# Mutating an antibody against a bacterial dUTPase

An arginine sits on a strand at this site, its positive charge close to a glycine-rich loop and a patch of aliphatic side chains. The target is a bacterial deoxyuridine 5'-triphosphate nucleotidohydrolase (dUTPase), and the binder is an antibody Fv.

Target sequence: MEQKQVKLMDIALARSGDKGNGSNVGVIARSPEIYAFLDKELTAARVADHFSEIALGGVTRYDLPNLNAFNFLLEESLGGGGTETLITDAQGKVHGLALLHMEVNIDESLLSTIKHD

Starting antibody: VH: EVQLVESGGGLVQPGGSLRLSCAASGFTFSDDNNSWVRQAPGKGLEWVSLIDDKDGKTYYADSVKGRFTISRDNSKNTLYLQMNSLRAEDTAVYYCARIIYGFFFALFDVWGQGTLVTVSS VL: DIQMTQSPSSLSASVGDRVTITCQASQDIFHELNWYQQKPGKAPKLLIYDATLSATGVPSRFSGSGSGTDFTFTISSLQPEDIATYYCQQYEDYPLTFGQGTKVEIK

Computed backbone of the complex, before any changes:
Amino acid sequence: MEQKQVKLMDIALARSGDKGNGSNVGVIARSPEIYAFLDKELTAARVADHFSEIALGGVTRYDLPNLNAFNFLLEESLGGGGTETLITDAQGKVHGLALLHMEVNIDESLLSTIKHD
Amino acid sequence: EVQLVESGGGLVQPGGSLRLSCAASGFTFSDDNNSWVRQAPGKGLEWVSLIDDKDGKTYYADSVKGRFTISRDNSKNTLYLQMNSLRAEDTAVYYCARIIYGFFFALFDVWGQGTLVTVSS
Amino acid sequence: DIQMTQSPSSLSASVGDRVTITCQASQDIFHELNWYQQKPGKAPKLLIYDATLSATGVPSRFSGSGSGTDFTFTISSLQPEDIATYYCQQYEDYPLTFGQGTKVEIK
């Protein structure tokens, strides 16, 4: 099997927004086969490592199989509450773009499953 | 694998009360928001109420505000709709729906089969 | 409240026809719009979310487009199993609101 290093943007789309003490980053797989790959590889722990300076309260992954997607809640403070900053739509888009730069190793055969726009 | 099953519908007179239940299976209820959506006979869909999974905040359509109360028992994976002061215009099939909700999404991805409420004298 | 206006309210078309349904929001909702299919006697089913994205398993003949206030849902080649009522739904603000629905029938 030939592995290829790609950025998450090559295999998924991202959507970002805010909720309470954190931000939400949605990741939409570009194919059902990519969804199955990301289900195994794009763990909450791996996303937490990528955002370690920002997601001090941790990362929770919500699975959205009916949408070929995941939602990651990035919590910015331990314990929540208090004076946490609500991230604006512009700031939320920055977190989505930052997640899309994550590098993953994927079988080249899965790249052929992506339908072009 | 995710299922929602509504119950508690029936015939009731105007001014009466009913409590609807929605049992959820195949997911962890505390990770999802929940909503009631209704459809009057021969009419379109109308959102009724939503309860947020994180802070428990509730939202209501103006047509039901003050008369209906949404609540949830996470230990039983059950959503409730207490309907008081019922009117003829509340006659509808009531659907329980999982809502993927937050700033990012608000969409109904899983629906129950509905329970009929008829308000008639 | 954000009002969602669908048109037409009903249509009848032949198998293989291209069907177009429009949805207009009373204010800018960006791309925060979903499309649902409700077959007779069944609960609604999500087809399109975020204006343009397909839910899992949705046939490729179904598509959505638009942003701002004007949105379009298209069935590129109508099939007999597509007999249903189609609804748009906005999620920009509470209350969440649906369009009135478009009933699609086969001639």

Numbering is sequential along each chain. All structures and binding outcomes here came from prediction, and none from measurement. Each candidate was built from and compared with the template, the best design up to that point.

At the start, that arginine, target R15, formed a salt bridge with light-chain D50. Heavy-chain CDR-H3 laid hydrophobic side chains across the site, while light-chain CDR-L2 met the target loop from P65 to N68.

## 1. Light-chain position 49

The first candidate changed Y to M at position 49, in the light-chain framework. The tyrosine had packed against target L67 and hydrogen-bonded to its backbone. Predicted binding was reduced, and no reliable pose emerged. Methionine is hydrophobic but lacks the ring and hydroxyl, either of which may have mattered.

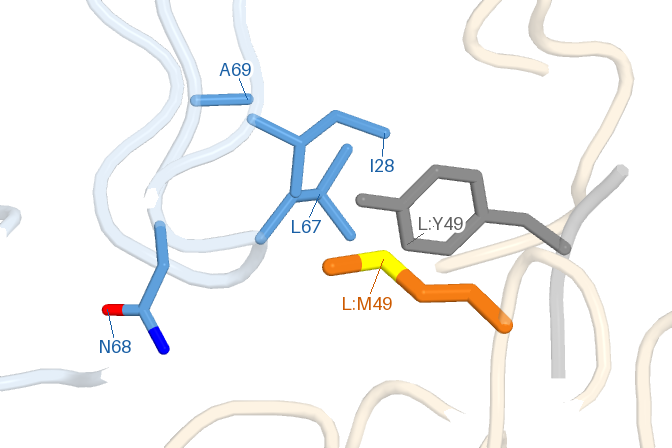
Light-chain Y to M at position 49 near target I28 and L67, with the old side chain gray, the new one orange and target residues blue. Each close-up shows one of several predicted models, with close polar atoms joined by dashes; the text follows the consensus of the predictions, so the two can differ.

## 2. Light-chain position 49

The same tyrosine, holding target L67, was next mutated from Y to I. This candidate ranked lower and could not be placed with confidence. Both replacements suggest that hydrophobic character alone was insufficient here.

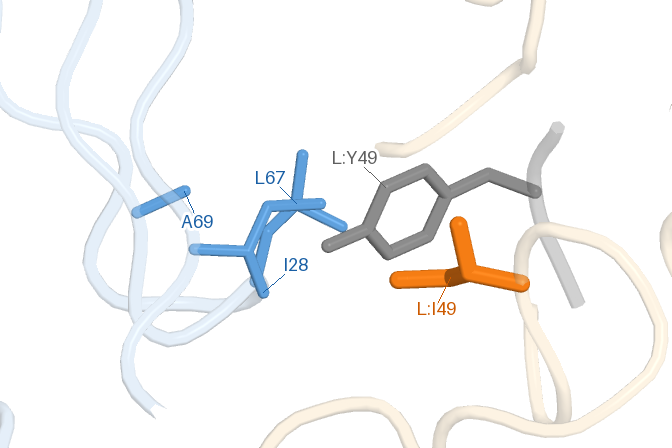
Light-chain Y to I at position 49, beside target I28, L67 and A69.

## 3. Heavy-chain position 52

In CDR-H2, D to T at position 52 replaced an aspartate with no lasting target contact. The predicted effect was positive, and this candidate became the template. Threonine made no lasting contact either, though heavy-chain F105 gained packing on target I28. Any benefit was probably indirect, perhaps through loop shape or the removed charge.

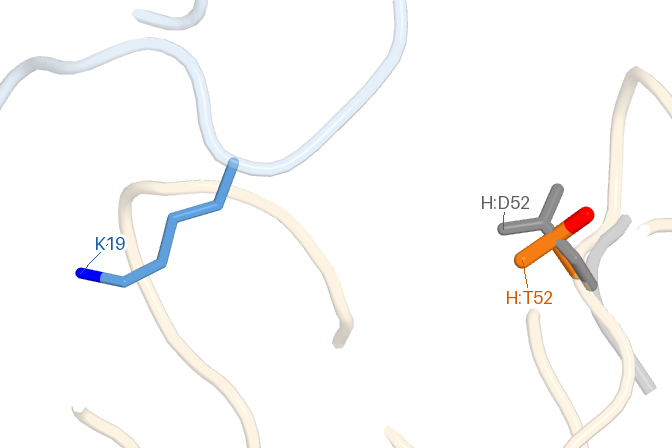
Heavy-chain D to T at position 52, shown with target K19.

## 4. Heavy-chain position 102

G to A at position 102 added a methyl group to a CDR-H3 residue that had only grazed target K19. Predicted binding was essentially unchanged, so the template stayed. Alanine found no consistent partner, and the pose shifted. Heavy-chain F104 left target I28 and light-chain E32 lost a salt bridge to target K19, without evident cost.

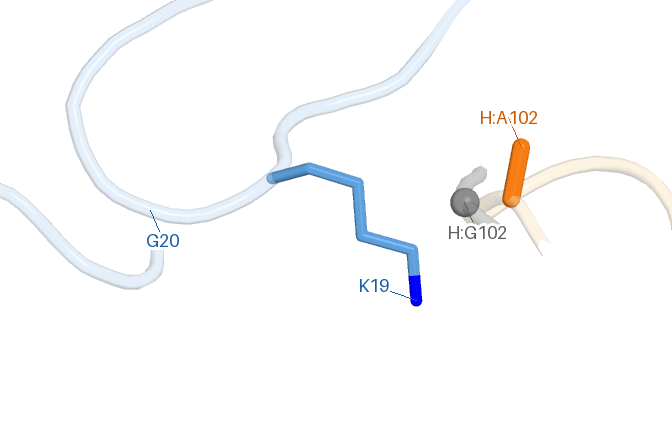
Heavy-chain G to A at position 102, near target K19 and G20.

## 5. Heavy-chain position 105

The mutation F to H at position 105 altered a ring that had rested on target I28 and L67. It was predicted to be harmless but brought no gain, and was not kept. In a shifted pose, histidine packed against target K19. Heavy-chain F103 picked up target R15 and I28 while its neighbour F104 lost R15 and G26, so one ring may have compensated for another.

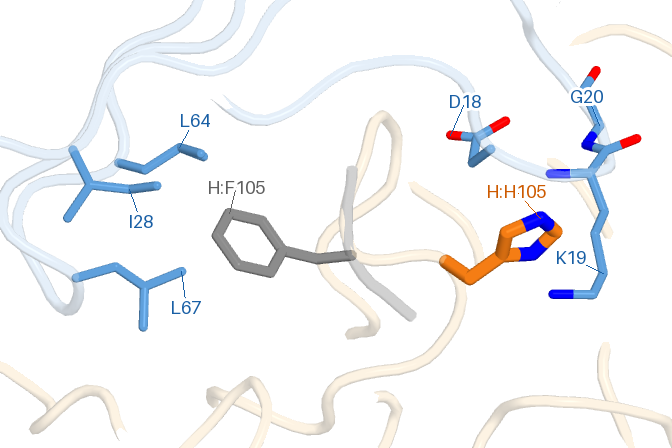
Heavy-chain F to H at position 105, among target K19, I28, L64 and L67.

## 6. Heavy-chain position 103

F to S at position 103 removed a ring lying against target N24 and V25. The candidate ranked level with the template, which was retained. Serine packed on target S16 and hydrogen-bonded to the backbone of R15 and S16, plausibly offsetting the lost packing.

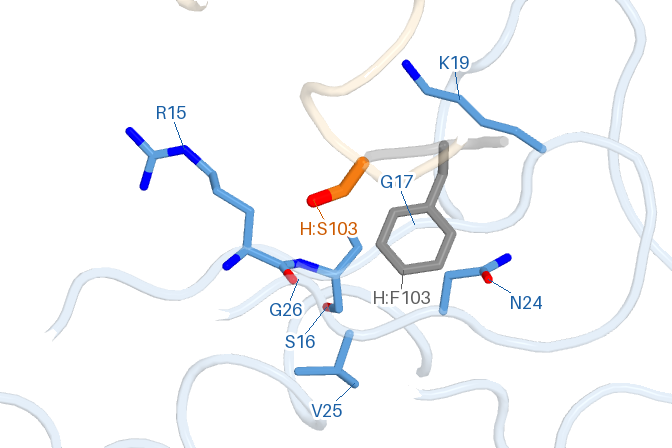
Heavy-chain F to S at position 103, near target R15, S16, N24 and V25.

## 7. Light-chain position 56

This candidate carried Y in place of T at position 56. The threonine had hydrogen-bonded to target N68 and the backbone of P65 and N66, and had packed on N66. By the model, the mutant was less likely to bind. Tyrosine kept only the packing and a backbone-to-backbone bond with N66, and the salt bridge from light-chain E32 to target K19 disappeared. Its hydroxyl probably sat too far out to serve this loop.

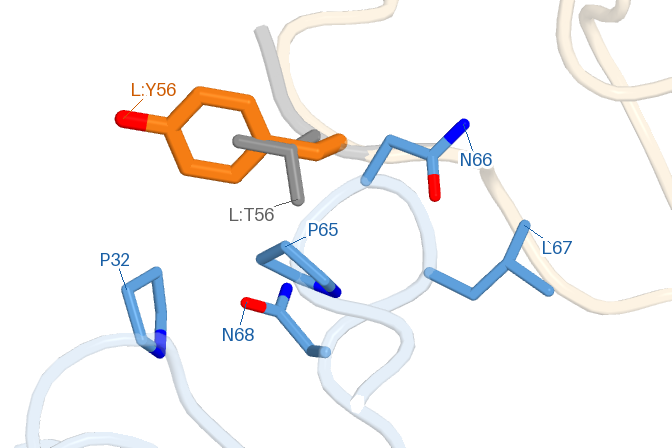
Light-chain T to Y at position 56, against target P65, N66 and N68.

## 8. Heavy-chain position 109

D to G at position 109 removed a side chain that had hydrogen-bonded to target N66. The mutation was predicted to be harmful. Glycine scarcely reached N66, and the pose moved: heavy-chain F104 traded target I28 for G17, and light-chain E32 parted from target K19. The carboxylate may have helped hold CDR-H3 in register.

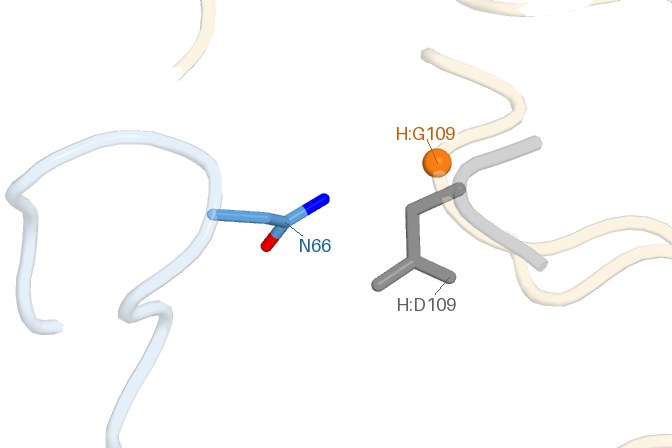
Heavy-chain D to G at position 109, facing target N66.

## 9. Heavy-chain positions 100 and 101

I to K at position 100 came together with Y to F at position 101. The isoleucine had packed on target L64, while the tyrosine had just brushed K19. Predicted binding was sharply reduced, with no dependable pose. A charged lysine against leucine is a plausible cause, but neither mutation was tested alone.

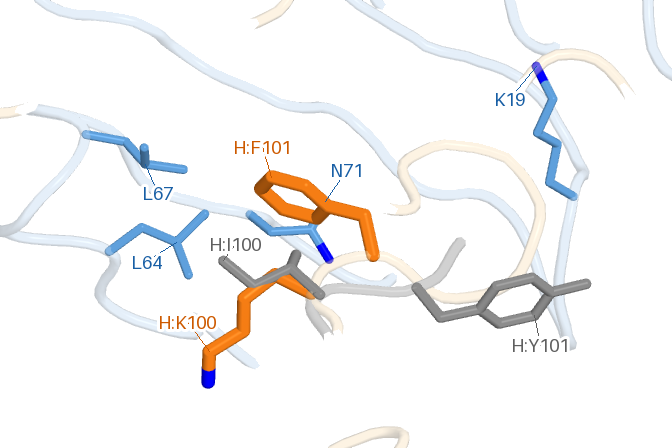
Heavy-chain I to K at position 100 and Y to F at position 101, laid onto the template's pose near target K19, L64 and L67.

## 10. Heavy-chain position 100

I to T at position 100 put a smaller residue at the contact with target L64. The model found this candidate about as likely to bind, and the template stood. Threonine still packed on L64, probably because it shares isoleucine's branched shape and keeps a methyl group.

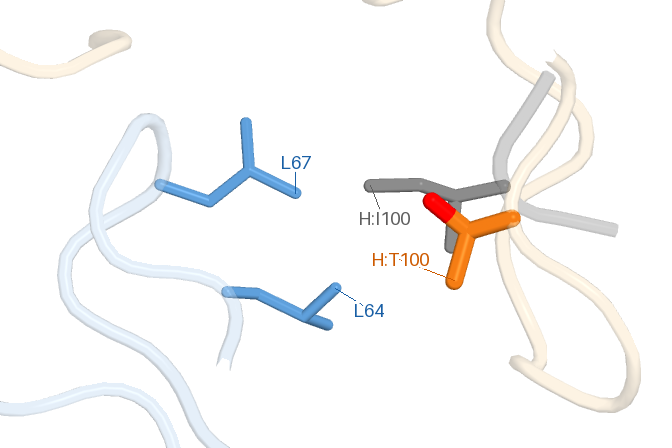
Heavy-chain I to T at position 100, beside target L64 and L67.

## 11. Heavy-chain position 104

F to G at position 104 deleted a ring that had covered target R15, G26 and I28. This candidate ranked higher and took over as the template. Glycine only skimmed the target loop from S16 to K19, but heavy-chain F103 gained R15, and now lay against N24, V25, G26, L64 and N71 too. Extra room or backbone flexibility probably let that ring settle into the site.

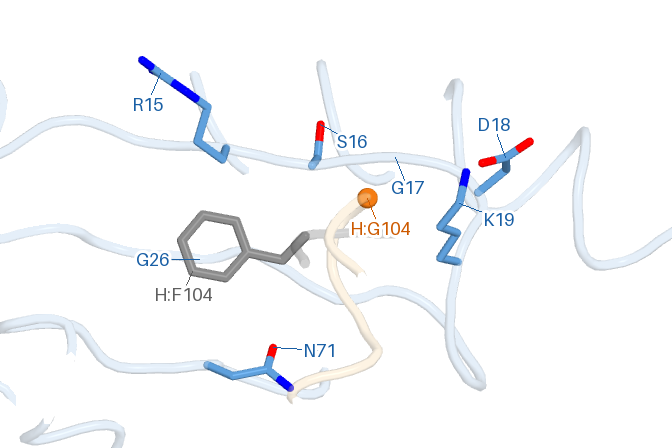
Heavy-chain F to G at position 104, near target R15, the S16 to K19 loop and G26.

## 12. Heavy-chain position 103

F to W at position 103 enlarged that ring, at a residue whose backbone also bonded to the backbone of target K19. The predicted effect was negative. Tryptophan kept much of the packing and reached target S16 and I28, but lost V25 and the K19 bond. Heavy-chain I100 also came off target L64, suggesting that the extra bulk displaced the loop.

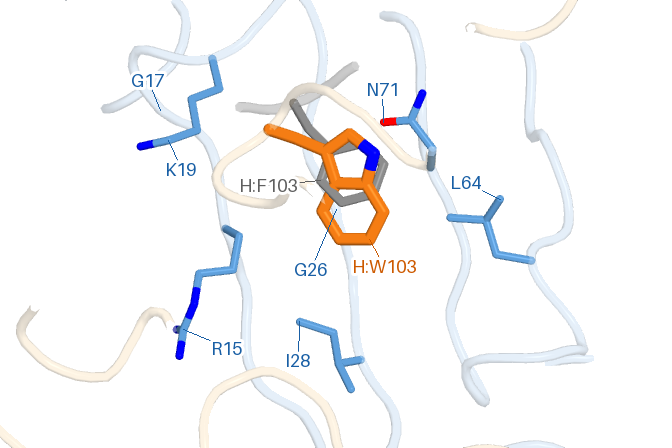
Heavy-chain F to W at position 103, among target R15, G26, I28, L64 and N71.

## 13. Heavy-chain position 103

F to Y at position 103 added just a hydroxyl to the ring nestled among target R15, G26 and L64. Predicted binding was reduced. Tyrosine hydrogen-bonded to target N71 but packed only on N24 and N71, and heavy-chain D109 lost its bond to target N66. Accommodating the hydroxyl may have unseated the ring.

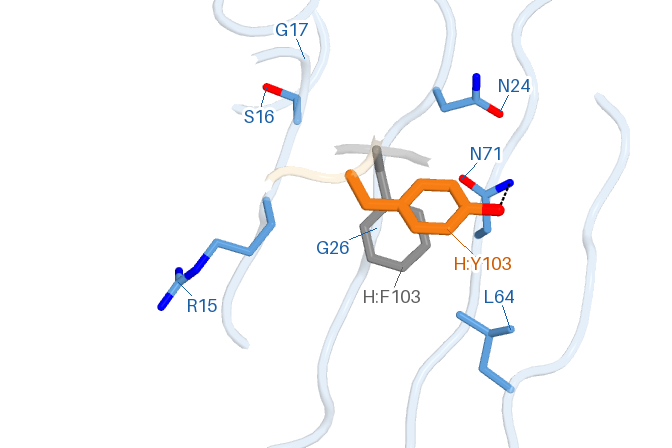
Heavy-chain F to Y at position 103, near target R15, N24, L64 and N71.

## 14. Heavy-chain position 105

The next mutation was F to L at position 105, where the ring now lay on target R15 and I28. The ranking hardly moved, and the template was kept. Leucine made only glancing contact with target K19. As with histidine, the phenylalanine's packing appeared dispensable.

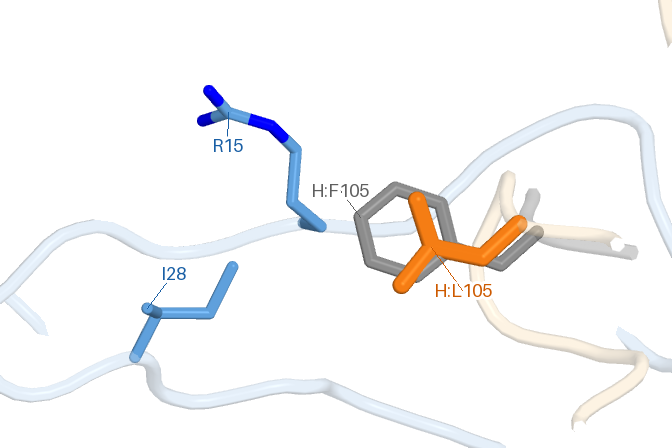
Heavy-chain F to L at position 105, beside target R15 and I28.

## 15. Heavy-chain positions 102 and 109

G to N at position 102 was paired with D to S at position 109. The glycine had lightly touched target K19 and G20, and the aspartate had bonded to N66. The candidate ranked far lower. Asparagine packed on target N71, while serine hardly met N66. Heavy-chain F103 gained target S16 but lost N24, heavy-chain Y101 left target G20, and light-chain T56 lost its bond to the target N68 backbone. The result fits the earlier cost of removing D109, though the asparagine may have contributed.

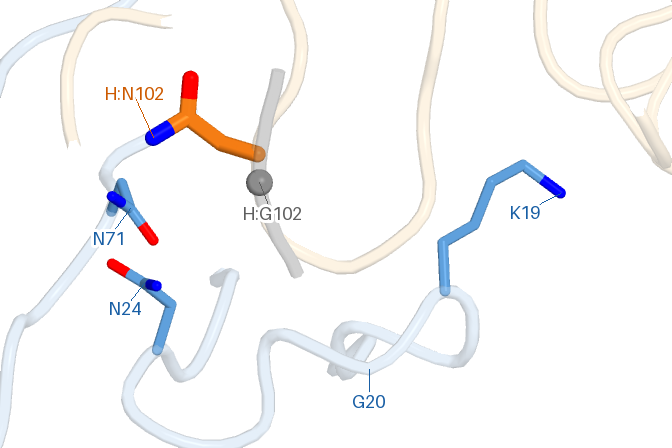
Heavy-chain G to N at position 102, near target K19, G20, N24 and N71.

## 16. Heavy-chain position 109 and light-chain position 50

Heavy-chain D to R at position 109 accompanied light-chain D to T at position 50. These aspartates had engaged target N66 and R15, respectively. Together the mutations were predicted to be very harmful, and no credible pose remained. Losing the hydrogen bond, losing the salt bridge or adding a bulky positive residue could each have played a part.

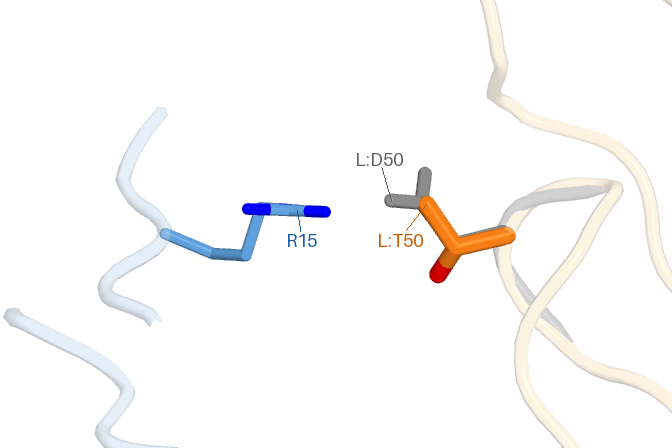
Light-chain D to T at position 50, laid onto the template's pose beside target R15.

## 17. Heavy-chain positions 53 and 102

D to S at position 53 was combined with G to A at position 102. The aspartate had grazed target N21, and the glycine K19 and G20. Predicted binding was improved, and both mutations were kept. The new residues still touched the target only lightly, with alanine also reaching N71. Elsewhere, heavy-chain D31, K54 and F103 gained packing on target Y62, N21 and S16, respectively, suggesting a closer overall fit. Alanine had been neutral in an earlier template and serine was never tried alone, so the credit cannot be divided.

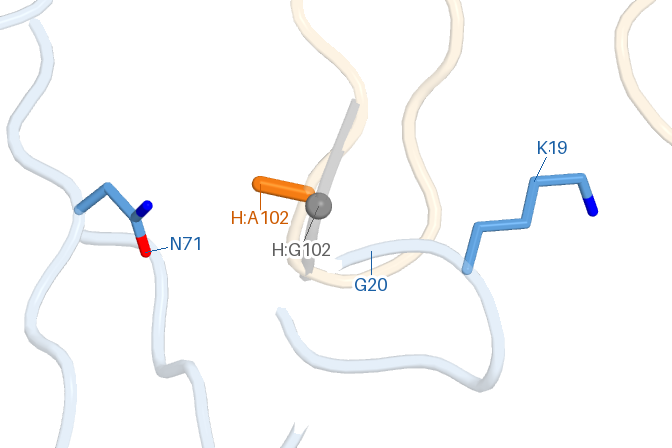
Heavy-chain G to A at position 102, near target K19, G20 and N71.

## What the predictions favor

Candidate 17 was the best overall. It ranked far higher than the start and had a confidently predicted interface. Its mutations were all heavy-chain: D to T at position 52, D to S at 53, G to A at 102 and F to G at 104.

Final antibody: VH: EVQLVESGGGLVQPGGSLRLSCAASGFTFSDDNNSWVRQAPGKGLEWVSLITSKDGKTYYADSVKGRFTISRDNSKNTLYLQMNSLRAEDTAVYYCARIIYAFGFALFDVWGQGTLVTVSS VL: DIQMTQSPSSLSASVGDRVTITCQASQDIFHELNWYQQKPGKAPKLLIYDATLSATGVPSRFSGSGSGTDFTFTISSLQPEDIATYYCQQYEDYPLTFGQGTKVEIK

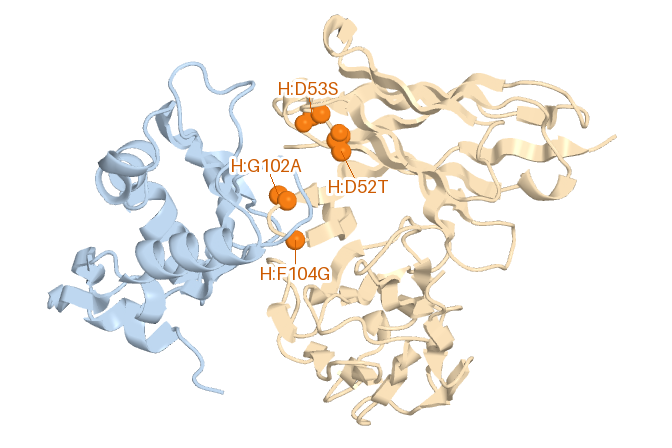
The final complex, with the target pale blue, the antibody pale orange and side chains that differ from the start as orange spheres.

The predictions favor phenylalanine at heavy-chain 103, spanning target R15, N24 to G26, L64 and N71, with glycine at 104 apparently making room. Heavy-chain 100 suits a branched, uncharged side chain against target L64, whereas 105 is more forgiving. Small neutral residues at heavy-chain 52 and 53 accompanied predicted gains with little direct contact.

Around the target loop from P65 to N68, the model prefers tyrosine at light-chain 49, threonine at light-chain 56 and aspartate at heavy-chain 109. Light-chain D50 and E32 supply negative partners for target R15 and K19, though neither was tested alone.

The changes to avoid, by these predictions, are aliphatic replacements at light-chain 49, a bulky ring at light-chain 56, removal of the heavy-chain D109 carboxylate, and enlargement of heavy-chain F103 once it is seated.